# Side-chain requirements at an antibody interface with UPF0102 protein FD137_992

The target was the UPF0102 protein FD137_992 from Spirochaetota: MGREGESEVADILRAEGWTVVARNFRSSRGEIDLIAIRGDEIIFVEVKRWRRYDEAELFRAINGQKIRKIIETSKLFLSKYRQYNGKRIRYDVMFLSSDSSPRRYEGAFDDTV

The starting antibody Fv, numbered sequentially along each chain, was: VH: QVQLVQSGAEVKKPGSSVKVSCKASGYTFSNSAISWVRQAPGQGLEYLGIIIPFLDYTNYNEKFKGRVTITADKSTSTAYMELSSLRSEDTAVYYCARRAFFGLNPEDSFGVWGQGTMVTVSS VL: DVVMTQSPLSLPVTLGQPASISCRSSQSLLSDSGNNYLYWFQQRPGQSPRRLIYEGSNRSSGVPDRFSGSGSGTDFTLKISRVEAEDVGVYYCMQAKKSPLTFGQGTKLEIK

Nothing was measured in the laboratory, and all structures and effects on binding were computed predictions.

## The VH loops and the target's hydrophobic surface

The first trial combined three VH edits, F to L at position 54, Y to S at position 57 and F to M at position 101, and was predicted to bind less well than the parent sequence, here the starting Fv. VH F54 had rested against target F95 and R103 to Y105, VH Y57 against target W50, R52 and E55, and VH F101 against target L58, F59 and F95. The variant could not be placed reliably, so lost aromatic packing was only a plausible explanation. The edits were dropped.

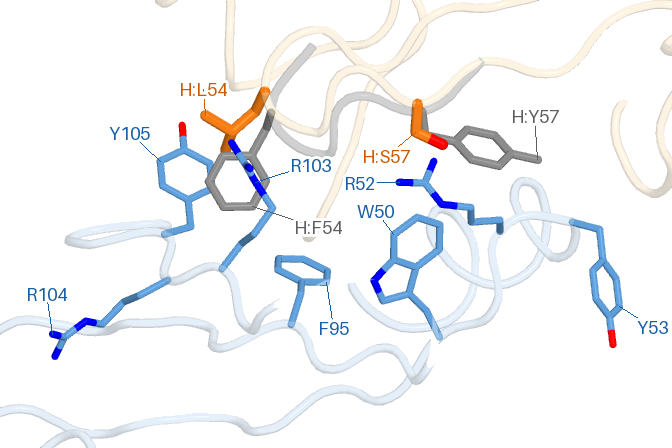
VH F to L at position 54 and Y to S at position 57, overlaid on the parent pose, with old side chains gray, new ones orange and target residues, including W50, R52, F95 and Y105, blue. Here and below, any dashes link polar atoms that lie close in one sampled model; the text goes by what most predictions agree on, which may be fewer bonds.

With VH I to L at position 52, R to E at position 99 and G to A at position 103, the modelled complex appeared far less stable, and the parent sequence was kept. VH I52 and R99 had both lain against target F59. Reshaping one and reversing the other's charge may have disturbed that site, but no dependable pose emerged and no single edit could be blamed.

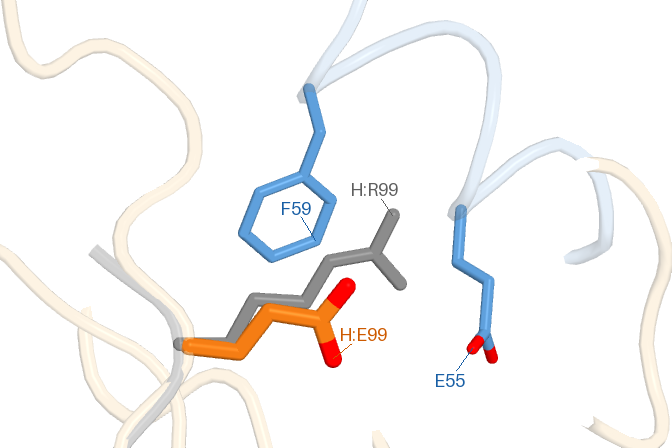
VH R to E at position 99, overlaid on the parent pose beside target E55 and F59.

Applied together, VH L to F at position 55 and VL S to F at position 60 were predicted to impair binding and were discarded. VH F55 kept the leucine's contacts with target W50 and F95 and added L58 and R103. However, VH F54 lost target F95 and VH Y57 lost target W50, suggesting that the larger ring crowded its neighbours. VL position 60 made no lasting contact in either form.

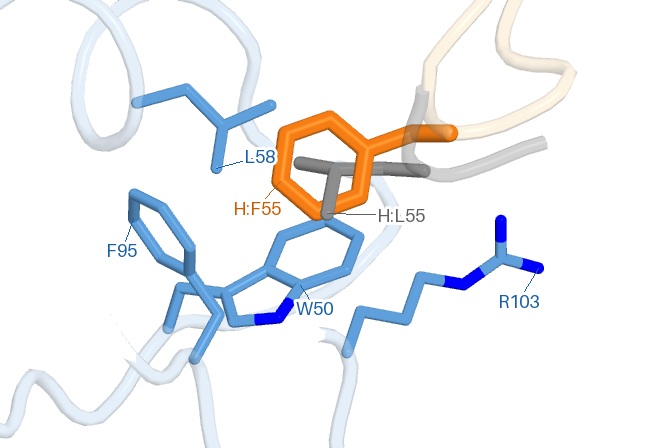
VH L to F at position 55, among target W50, L58, F95 and R103.

The prediction for VH I to L at position 50 with VL Y to F at position 37 placed the pair level with the parent sequence, which was retained. VH L50 met target F59 as isoleucine had, while VL F37 kept target R60 and added A56. The tyrosine hydroxyl seemed dispensable in this setting.

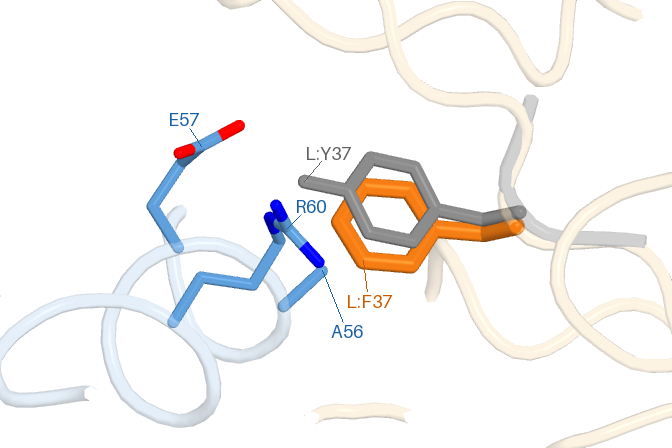
VL Y to F at position 37 near target A56, E57 and R60, with the parent overlaid on the new pose.

VH F to Y at position 102, VH L to Y at position 104 and VL K to S at position 97 were together expected to be neutral for binding and were not adopted. VH Y102 occupied the phenylalanine's site among target I62, V93, F95, Y105 and A108, and VH Y104 still met target I67. VL S97 gained a backbone hydrogen bond to target R60, without evident net benefit.

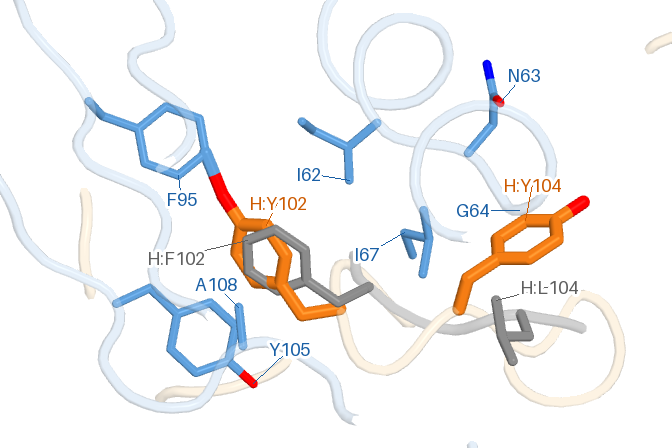
VH F to Y at position 102 and L to Y at position 104, near target I62, I67, F95 and Y105.

Carrying VH G to L at position 103, the computed complex appeared as stable as that of the parent sequence. Glycine had only grazed target G64 and I67, whereas leucine settled against I62. There was apparently room for a side chain but little reward, and glycine stayed.

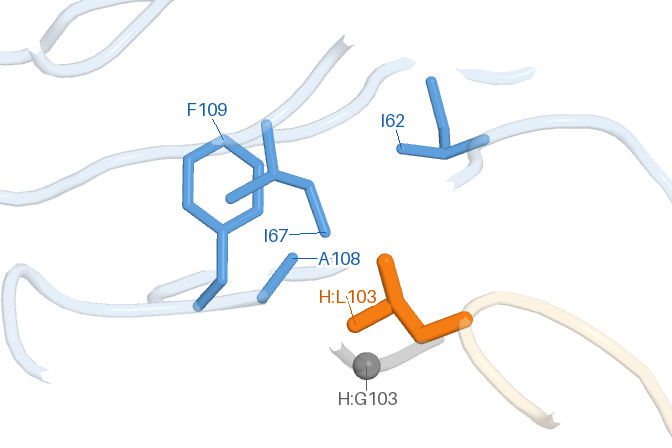
VH G to L at position 103, with target I62, I67, A108 and F109.

## CDR-L3 and target R60

On its own, VL K to F at position 97 was predicted to benefit binding and entered the parent sequence. Lysine had scarcely reached target A56 and R60, while phenylalanine lay against R60 and made a backbone hydrogen bond to it. The edit probably helped by replacing a positive charge near the arginine with a surface on which it could rest.

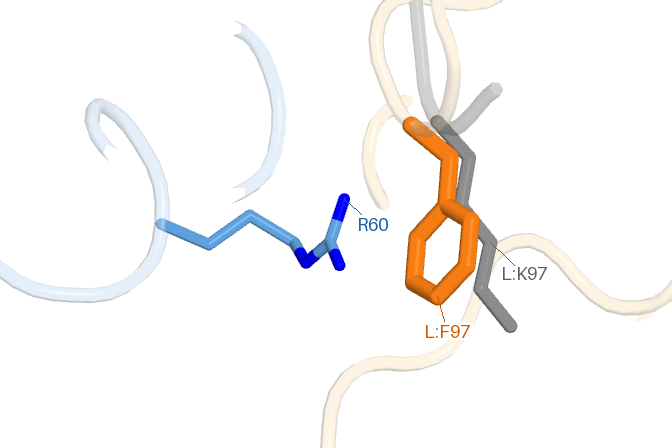
VL K to F at position 97, beside target R60.

Computation placed VL F to M at position 97 level with the new parent sequence, so phenylalanine remained. Methionine preserved both the packing and the backbone hydrogen bond with target R60. Although contacts around target E55 rearranged, the result suggested that a sizeable nonpolar side chain sufficed, aromatic or not.

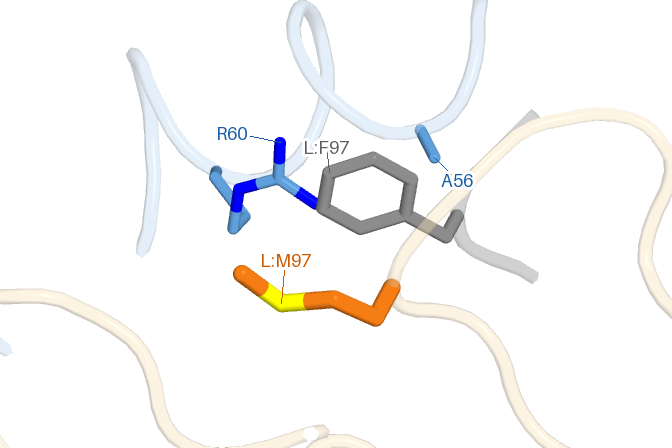
VL F to M at position 97, beside target A56 and R60.

## CDR-H2 and the margins of the interface

VH F to W at position 54 with L to D at position 55 was expected to weaken binding relative to the parent sequence and was set aside. In a shifted pose, VH W54 lay on target Y105, G107 and A108, while VH D55 formed a salt bridge with target R103 and a hydrogen bond to Y105. Neither retained target F95, and VH positions 55 and 57 both lost target W50. The polar gains apparently did not repay the lost hydrophobic packing.

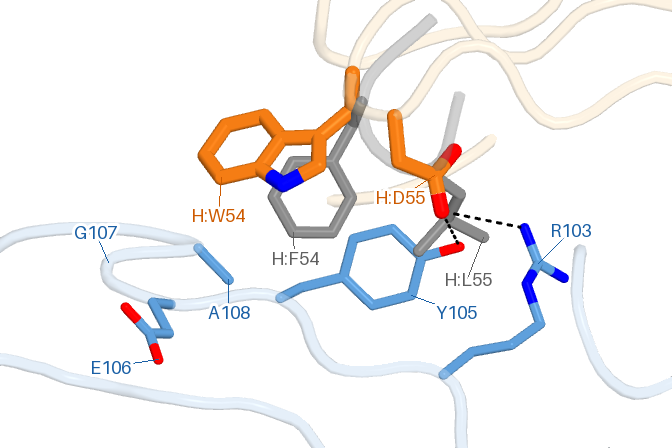
VH F to W at position 54 and L to D at position 55 near target R103, Y105 and A108, with the parent overlaid on the new pose.

With VH G to A at position 103 and VL K to E at position 98, the modelled complex appeared about as stable as before, and neither edit was kept. Both positions only skimmed the target before and after, which may explain why even a charge reversal mattered little.

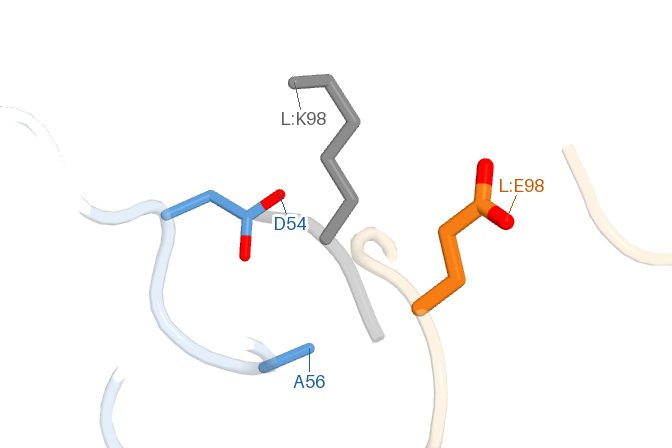
VL K to E at position 98, near target D54 and A56.

Applied alone, VH N to D at position 31 was predicted to be neutral and was not carried forward. Aspartate lost the asparagine's packing and backbone hydrogen bond with target Y105 but still hydrogen-bonded to that residue, which was perhaps enough.

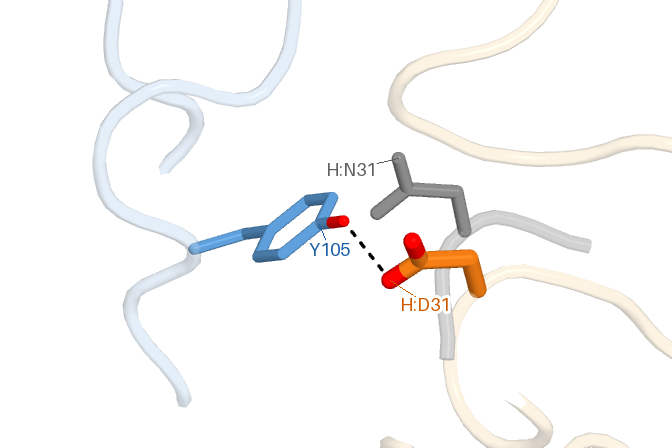
VH N to D at position 31, beside target Y105.

## The VL loops and CDR-H3 along the target's helices

The prediction for VH P to S at position 106 with VL L to Y at position 101 ranked above the parent sequence, and both edits were adopted. Where leucine had made no persistent contact, VL Y101 hydrogen-bonded to target E55 and touched A56, although VL S99 lost its own bond to target E55. The tyrosine's reach and hydroxyl offered a likely explanation. VH position 106 stayed clear of the target, but removing proline could have altered the loop.

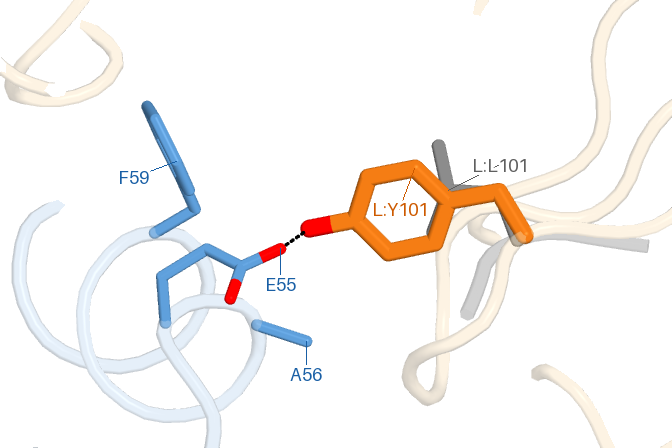
VL L to Y at position 101, with target E55, A56 and F59.

VH G to A at position 103, together with VL S to D at positions 31 and 33, was expected to strengthen binding, and all three edits joined the parent sequence. The serines had merely brushed the target. Both aspartates hydrogen-bonded to target N63, and VL D33 formed a salt bridge with target K66. VL N35 also gained a hydrogen bond to target Q65, and VH L104 reached target R68. Since VH A103 remained marginal and had featured in a neutral pair, acidic groups facing this basic region were the likelier cause.

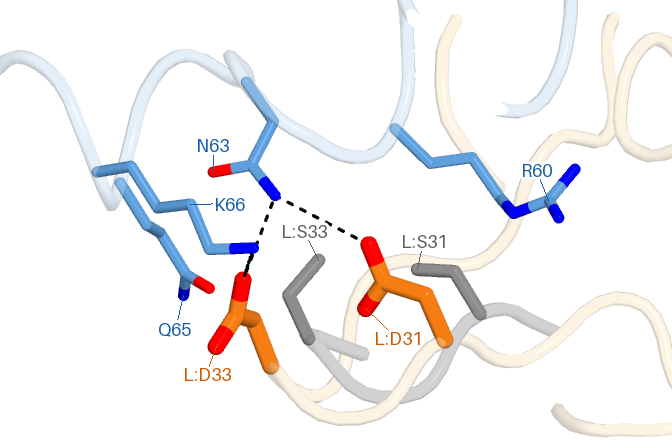
VL S to D at positions 31 and 33, with target R60, N63, Q65 and K66.

Carrying VH S to L at position 30, VH F to W at position 101 and VL D to Q at position 31, the computed complex appeared less stable, so the parent sequence stood. VH position 30 hardly met target Y105 in either form, and VH W101 kept target L58 and F59 while adding F95. VL Q31 bonded to target R60 instead of N63, and VL D33 lost its salt bridge with target K66. The disrupted polar network or the tryptophan's bulk could have been responsible.

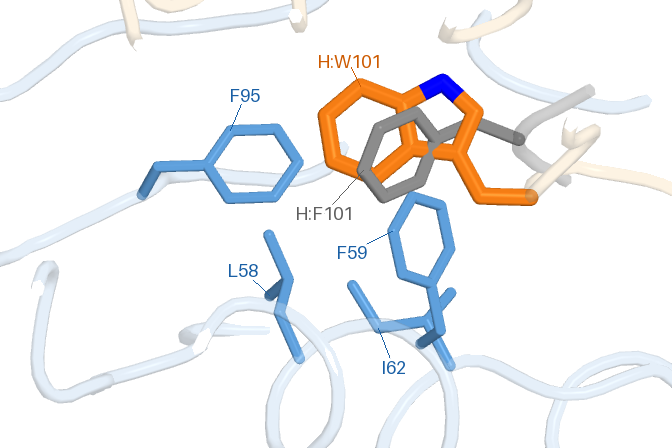
VH F to W at position 101, among target L58, F59, I62 and F95.

Applied jointly, VH F to E at position 101 and VL D to Q at position 33 were predicted to be detrimental and were rejected. VH E101 lost hold of target L58 and F59, and neighbouring VH F102 lost target V93 and F109. VL Q33 kept neither the hydrogen bond to target N63 nor the salt bridge with K66. Charge had been added at a nonpolar surface and removed opposite a lysine, and either change may have been costly.

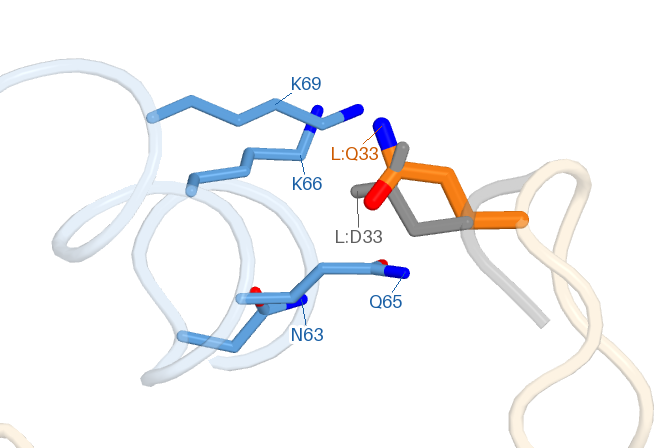
VL D to Q at position 33, with target N63, Q65, K66 and K69.

## The interface as a whole

The best design carried VH A103 and S106 with VL D31, D33, F97 and Y101. It was predicted to bind far better than the starting Fv, with moderate confidence in the modelled interface.

Its sequence was: VH: QVQLVQSGAEVKKPGSSVKVSCKASGYTFSNSAISWVRQAPGQGLEYLGIIIPFLDYTNYNEKFKGRVTITADKSTSTAYMELSSLRSEDTAVYYCARRAFFALNSEDSFGVWGQGTMVTVSS VL: DVVMTQSPLSLPVTLGQPASISCRSSQSLLDDDGNNYLYWFQQRPGQSPRRLIYEGSNRSSGVPDRFSGSGSGTDFTLKISRVEAEDVGVYYCMQAFKSPYTFGQGTKLEIK

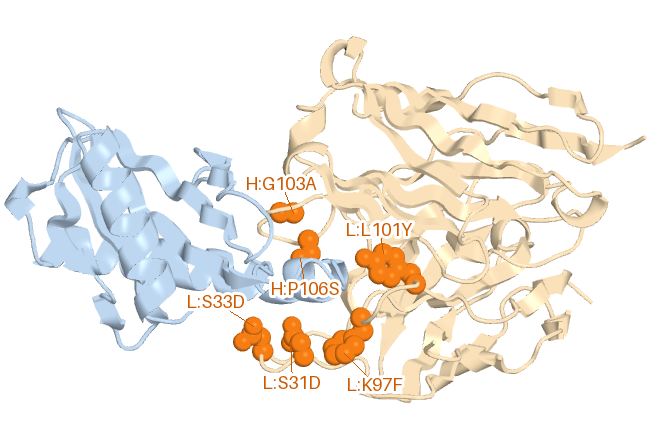
The final complex, with the target pale blue, the binder pale orange and side chains differing from the start as orange spheres.

The predictions favoured a hydrophobic VH core, with aromatic residues at positions 54, 57, 101 and 102 and leucine at 55 covering target W50, L58, F59, I62, F95 and Y105. In VL, they favoured a large nonpolar residue at 97 against target R60, tyrosine at 101 reaching target E55, and aspartates at 31 and 33 facing target N63 and K66. Of these preferences, only that at VL position 97 was isolated by single edits. VH positions 31 and 103 and VL position 98 appeared tolerant.

On the evidence of combined edits, the predictions argued against stripping aromatic rings from the VH core, enlarging VH residues 54, 55 or 101, placing acids at VH positions 55, 99 or 101, and exchanging either VL aspartate for glutamine.